# Reading a Minibinder Interface on a CS Domain

A tryptophan sits between two threonines on a strand of the CS domain of mouse NudC domain-containing protein 2, with acidic residues close by. What would you place against such a surface?

Target sequence: CGTPWGQWYQTLEEVFIEVQVPPGTRAQDIQCGLQSRHVALAVGGREILKGKLFDSTIADEGTWTLEDRKMVRIVLTKTKRDAANCWTSLL

Starting minibinder, 75 residues: QRLLRRAARMPHIEMRREFLVRGGRPYYLYTFTLRLRNGRVLRRARLEIPVGARSDREVTLDAHRQLMAELRAAQ

Co-folded model of the target and the binder:
Amino acid sequence: CGTPWGQWYQTLEEVFIEVQVPPGTRAQDIQCGLQSRHVALAVGGREILKGKLFDSTIADEGTWTLEDRKMVRIVLTKTKRDAANCWTSLL
Amino acid sequence: QRLLRRAARMPHIEMRREFLVRGGRPYYLYTFTLRLRNGRVLRRARLEIPVGARSDREVTLDAHRQLMAELRAAQ
Repeated sequence: CGTPWGQWYQTLEEVFIEVQVPPGTRAQDIQCGLQSRHVALAVGGREILKGKLFDSTIADEGTWTLEDRKMVRIVLTKTKRDAANCWTSLL
Repeated sequence: QRLLRRAARMPHIEMRREFLVRGGRPYYLYTFTLRLRNGRVLRRARLEIPVGARSDREVTLDAHRQLMAELRAAQ
């Protein structure tokens, strides 16, 4: 799914959030909070994404990566993994 | 100590991709660094992938999952 800041998508077990960041962004410029039902991402002090997730995730398995193409990828693990738990929105 | 385990709860990965030629063939050298919020490097991985053999997304996701699995197993 496309968004103004990038895209998100999912599998049965995981949710992926991909955010384009300005060239020259360093990991120290990124503030990313990942909790069971909440996500927050700010780059250079500017808030990009913040809100309550559609459903819960396993907090200890949430991760983010700064990729050389100046993209942040967030990976979250769903707590509910059956076909009935397809997320219809990110937030 | 438990503080170290708690600091590892929110590690992040930094990826760098470089181009190189070996024996006349093009490769991408990927460097993945798993780092704590305080800057401490926990793990690093380097992979050479022939250009065209795998997409950046595929390589990055596999490496991310592998490094995180290794971190969890070490705890």

All structures here are computed, and every outcome comes from comparing modelled interfaces, with nothing measured. Each mutant changes the binder and is compared with the baseline, the best design so far.

## The second helix

Binder R72 lies in the second helix, with no assignable contacts because the starting design has no reliable placement on the target. What's the verdict on R72T?

Prediction: Neutral. The mutant fares just as poorly and remains unplaced.

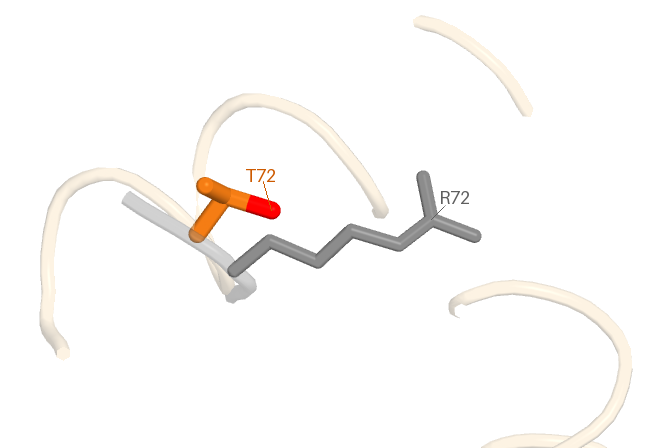
R72T, with the old binder overlaid on the new pose, the old side chain gray and the new orange; target residues, otherwise blue, are too distant to draw. Dashes in these pictures mark polar contacts in a single prediction; some don't hold up in repeat predictions, and the text doesn't count them.

L61 and H64, on the same binder helix, also lack defined partners. Is L61I+H64R an improvement over the baseline?

Prediction: No, it's equally poor, still without a settled position.

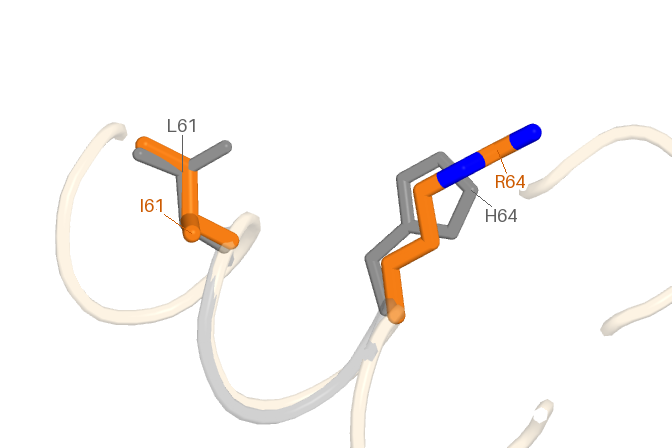
L61I+H64R, with the old binder overlaid on the new pose and no target residue within range.

Binder F19, in the first strand, has no assignable contacts either. Is binding impaired by F19P+L61I?

Prediction: Not at all; it's greatly enhanced, and this becomes the baseline. I61 rests against target F16, a natural hydrophobic pairing, while P19 makes no lasting contact. Since L61I did not rescue the previous mutant, proline may help indirectly through the binder's shape.

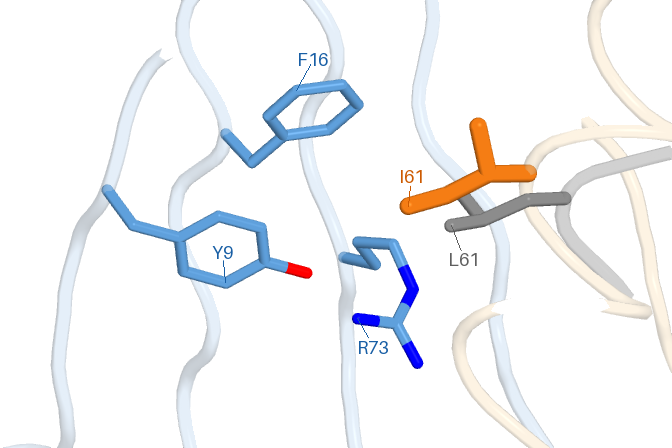
L61I beside target Y9, F16 and R73.

## The acidic residues around the target strand

Binder R6, in the first helix, forms a salt bridge with target D60. Binder M15, in the first strand, pairs its backbone with target L66 and D68 and touches E67. What's the verdict on R6N+M15L?

Prediction: Unfavourable, with weaker binding. L15 keeps its contacts, but N6 has no steady partner, and binder R16 loses its bridge to target D68. Lost charge pairing is a plausible cause.

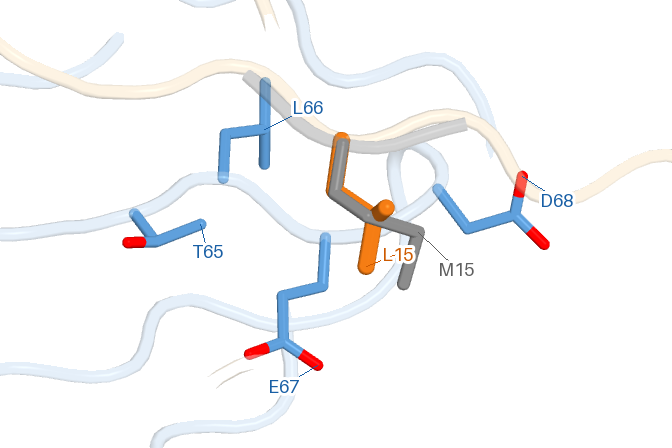
M15L beside target T65, L66, E67 and D68.

Binder H64 now lies against target T63 and V75. Does H64R alone improve on the baseline?

Prediction: No, it's on par and is not kept. Arginine forms a salt bridge with target E14 and hydrogen bonds to T63 and the E61 backbone. However, the binder shifts and loses contacts elsewhere, including the bridge to target D68, perhaps cancelling the gain.

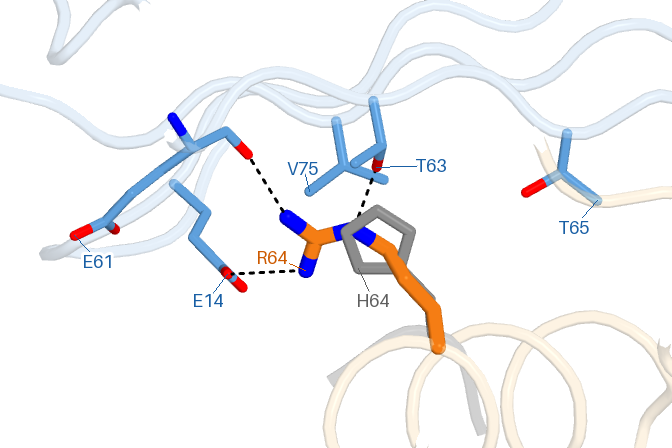
H64R among target E14, E61, T63 and V75.

Neither binder R9, in the first helix, nor D56, in the second, has a steady partner, while H64 still touches target T63 and V75. Is binding impaired by R9H+D56Q+H64R?

Prediction: Not at all; it's enhanced, and all three are carried forward. R64 makes the bonds just described, Q56 hydrogen-bonds to target E67, and H9 stays free. Removing a negative charge near that glutamate may help, though D56Q is not tested alone.

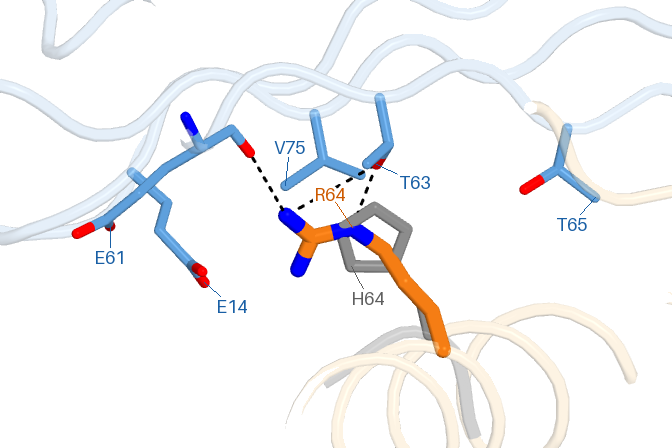
H64R in the triple mutant, with target E14, E61, T63 and V75.

Binder T60, in the second helix, sits against target T65 and E67, and binder R64 bridges to target E14. What's the verdict on T60I+R64L?

Prediction: Strongly unfavourable, with no dependable placement left. Neither new side chain can hydrogen-bond, which probably suits this polar patch badly.

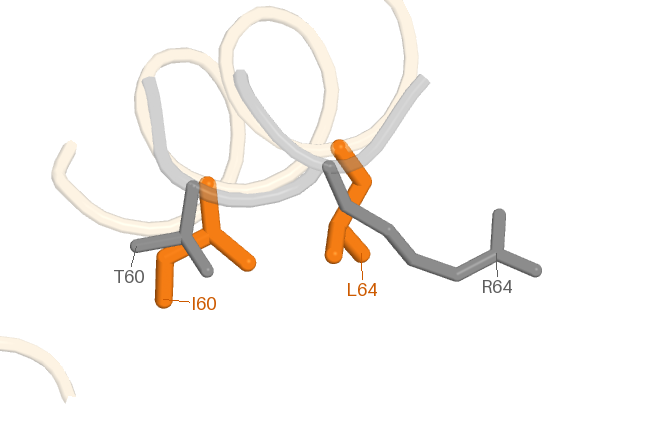
T60I+R64L, with the old binder overlaid on the new pose and no target residue near enough to show.

## Around the tryptophan and across the sheet

Binder R37 reaches from a loop to hydrogen-bond with the backbone of target A27 and I30. Is R37L an improvement?

Prediction: No, it's about level, so R37 stays. Leucine only grazes target W64, suggesting that those bonds are dispensable.

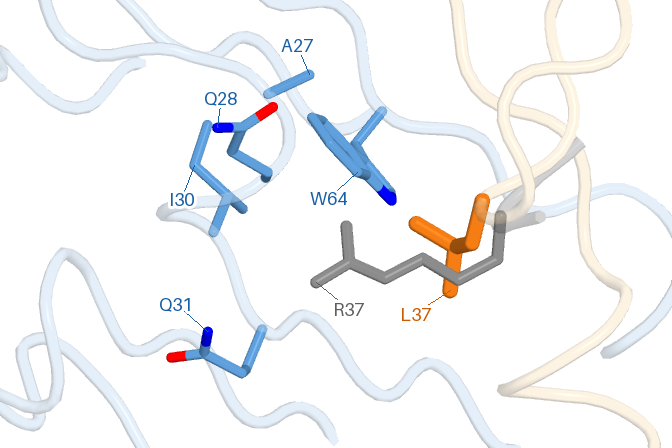
R37L near target A27, I30 and W64.

Binder R16, in the first strand, bridges to target D68 beside the like-charged R69; binder T60 touches target T65 and E67. Is binding impaired by R16Y+T60Y?

Prediction: Yes, impaired. Y60 hydrogen-bonds to target T65 and reaches R73 and V75, but Y16 forfeits the salt bridge, and binder R57 no longer rests on target R73. Either lost charge or added bulk could be responsible.

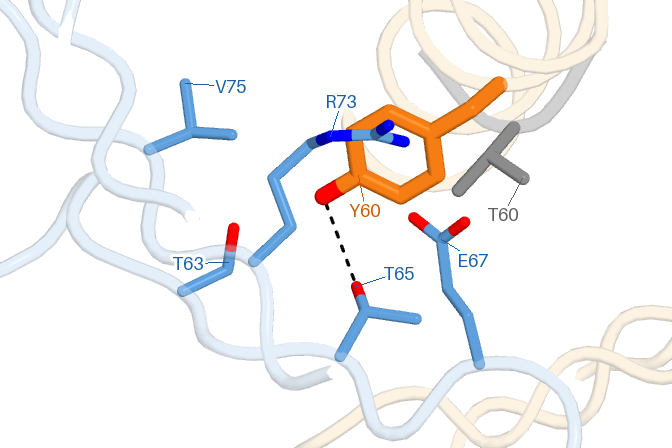
T60Y among target T65, E67, R73 and V75.

Binder H12, in the first strand, nestles against target A27 and W64, while binder I61 meets target F16. What's the verdict on H12W+I61D?

Prediction: Neutral. Binding is about unchanged, and the baseline stays. W12 keeps both partners, and D61 trades hydrophobic contact for a salt bridge with target R73, which may compensate.

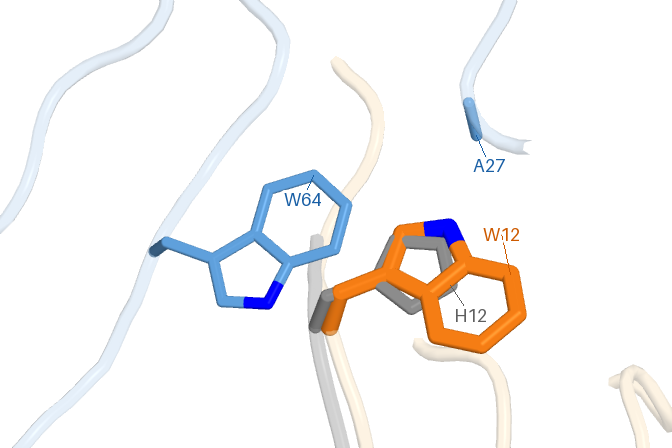
H12W against target A27 and W64.

Take binder H12 and I61 again, with those same partners, and add Q56, bonded to target E67. Is H12Y+Q56D+I61L an improvement?

Prediction: No, it's a step backward. Y12 and L61 preserve their contacts, and D56 bridges to target R69, but binder R16 lets go of target D68 and R69. The new charge pair may come at the expense of a more useful one.

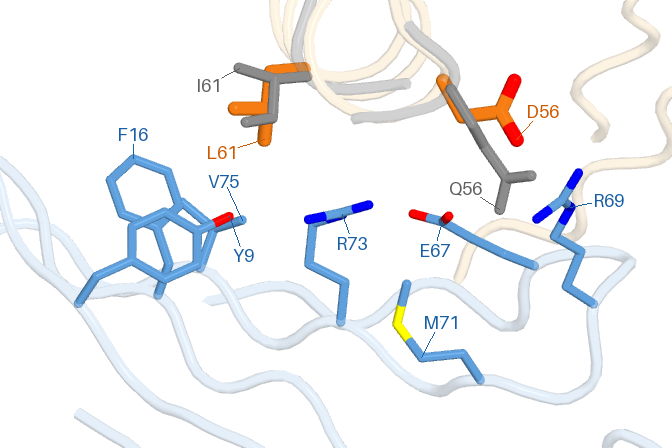
Q56D+I61L with target F16, E67, R69 and R73.

## The paired strands and the helix beside them

Binder I13 pairs its backbone with target W64 and L66 and leans on T65. Binder R64 bonds to target E14, E61 and T63. Is binding impaired by I13S+R64I?

Prediction: Yes, impaired. S13 retains the strand pairing and hydrogen-bonds to target T65, while I64 merely touches target T63. Losing arginine's polar bonds is a likely cost, though lost packing at position 13 may contribute.

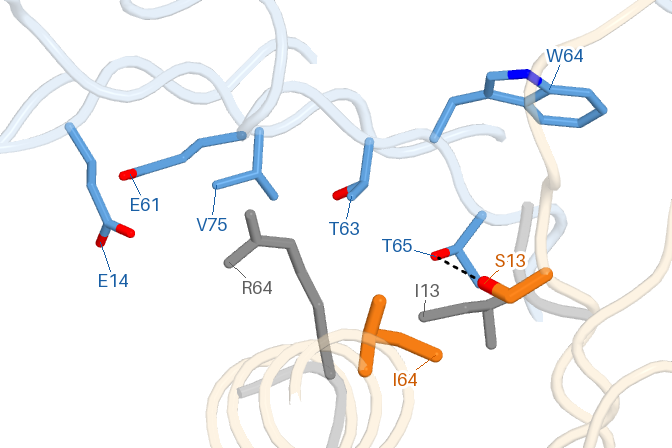
I13S+R64I with target E14, T63, W64 and T65.

Along the binder helix, Q56 meets target E67, I61 meets target F16, and R64 meets target E14. What's the verdict on Q56T+I61L+R64H?

Prediction: Unfavourable, with much weaker binding. T56 scarcely reaches target E67, L61 keeps its partner, and H64 bonds to target T63 without the salt bridge. Binder R57 also loses a hydrogen bond to target Y9. Histidine and arginine were comparable at 64 earlier, so that swap alone seems an insufficient explanation.

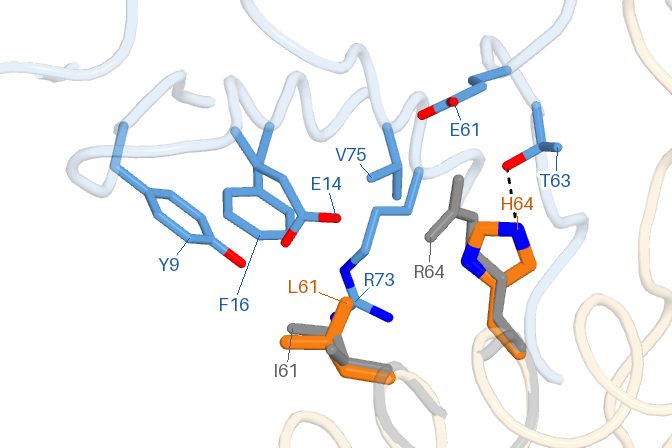
I61L+R64H with target Y9, E14, F16 and T63.

Binder M10, in a loop, just brushes target C32, while binder R64 holds target E14, E61 and T63. Is M10K+R64N an improvement?

Prediction: No, it's on par, and neither is kept. K10 hydrogen-bonds to the backbone of target A59 and G62, and N64 to target T63 and T65. These bonds may offset the missing salt bridge.

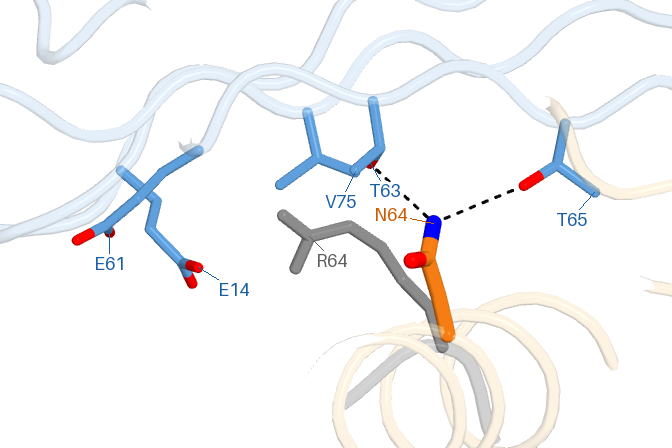
R64N among target E14, T63 and T65.

Return to binder I13, whose side chain lies on target T65 within the strand pairing. Is binding impaired by I13Y?

Prediction: Yes, severely, and the binder's position becomes uncertain. A large ring probably cannot fit where the backbones must approach closely.

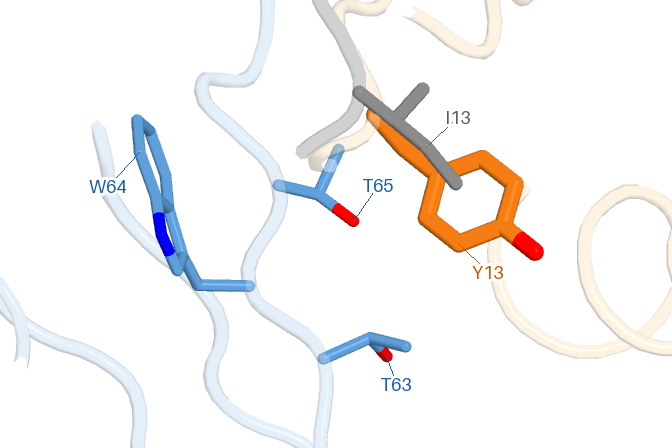
I13Y beside target T63, W64 and T65.

Binder Q56 offers its amide to target E67. What's the verdict on Q56W?

Prediction: Unfavourable, with weaker binding. Tryptophan still hydrogen-bonds to target E67 and adds packing there and on D68. The contacts do not readily explain the decline.

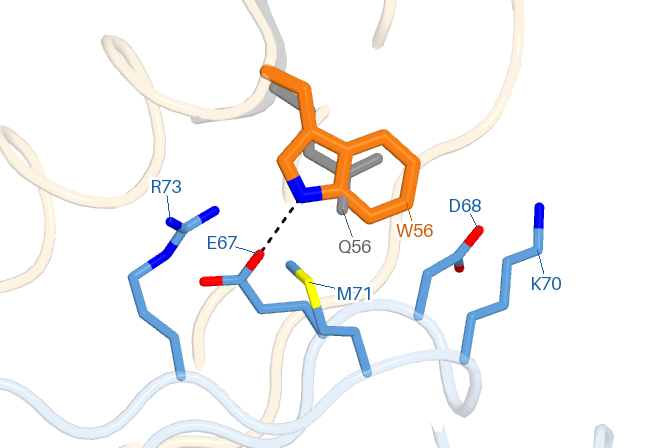
Q56W near target E67 and D68.

Binder H12 covers target A27 and W64, and binder T60 meets target T65 and E67. Is H12A+T60V an improvement?

Prediction: No, it's a large step backward, leaving no trustworthy placement. Alanine removes a ring and valine a hydroxyl; either loss could matter.

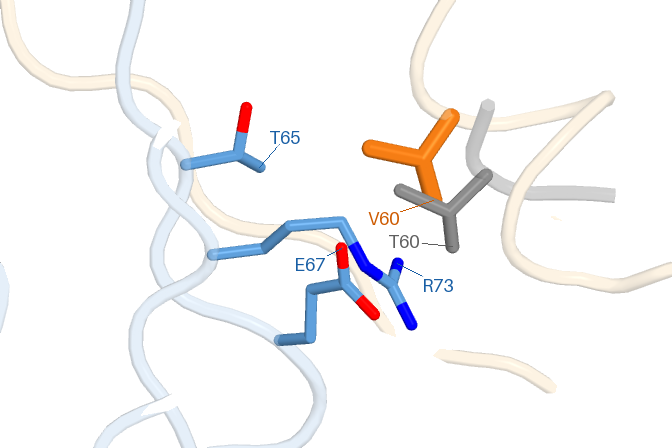
T60V near target T65, E67 and R73.

Binder R54, in a loop, has no regular partner, unlike T60 with its contacts to target T65 and E67. Is binding impaired by R54E+T60I?

Prediction: Yes, greatly. I60 touches target E67 but loses T65, and E54 stays free. A larger nonpolar group at 60 is a reasonable suspect, although the charge reversal could act at a distance.

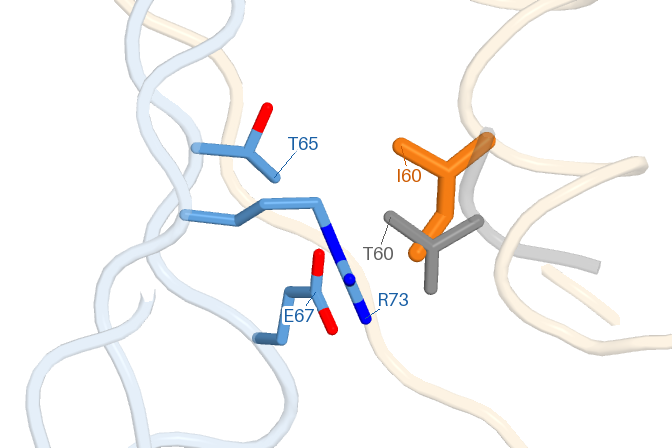
T60I near target T65, E67 and R73.

Binder T60 brings both a methyl and a hydroxyl to its place beside target T65 and E67. What's the verdict on T60S?

Prediction: Favourable: binding improves, and serine is kept. S60 hydrogen-bonds to target E67, and binder M15 gains contact with target D68. Dropping the methyl may let the hydroxyl turn toward the carboxylate.

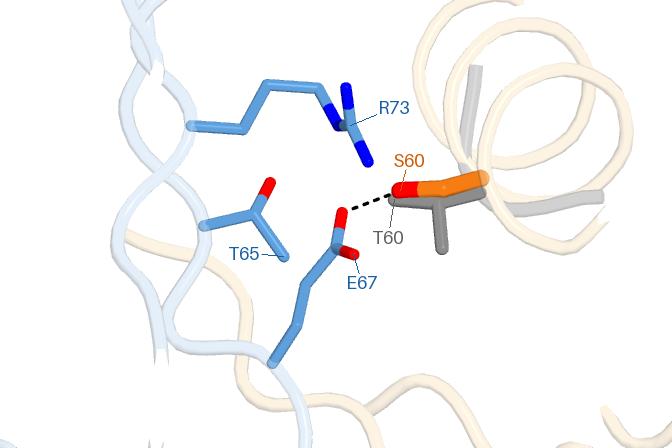
T60S near target T65, E67 and R73.

## The whole interface

The best design carries R9H+F19P+D56Q+T60S+L61I+H64R. It is predicted to bind far better than the start, with a confidently modelled interface.

Final sequence: QRLLRRAAHMPHIEMRREPLVRGGRPYYLYTFTLRLRNGRVLRRARLEIPVGARSQREVSIDARRQLMAELRAAQ

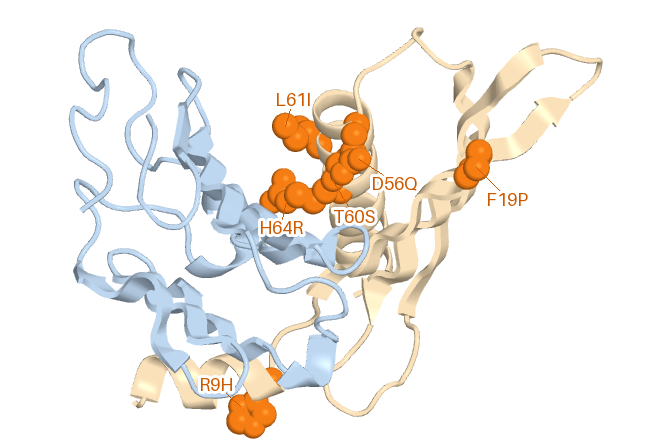
The final complex, with the target pale blue, the binder pale orange and side chains that differ from the start as orange spheres.

So what does this target want? The predictions favour a binder strand, positions 13 to 17, whose backbone bonds to target W64, L66 and D68. They support a ring at binder position 12 against target A27 and W64, isoleucine at 13, and arginine at 16 for target D68. Proline at 19 accompanies the first reliable placement without making steady contact.

On the binder's second helix, they favour glutamine at 56 and a small hydroxyl side chain at 60, both bonding to target E67. Position 64 suits a hydrogen-bonding residue near target T63. Isoleucine at 61 covers target F16, although aspartate is tolerated alongside H12W. Binder R57 and R65 bridge to target E18 and E14 respectively, but are never varied.

The predictions argue against tyrosine at binder position 13 and tryptophan at 56. Larger or nonpolar residues at 60 and aliphatic ones at 64 also look unfavourable, though that evidence comes only from combined substitutions.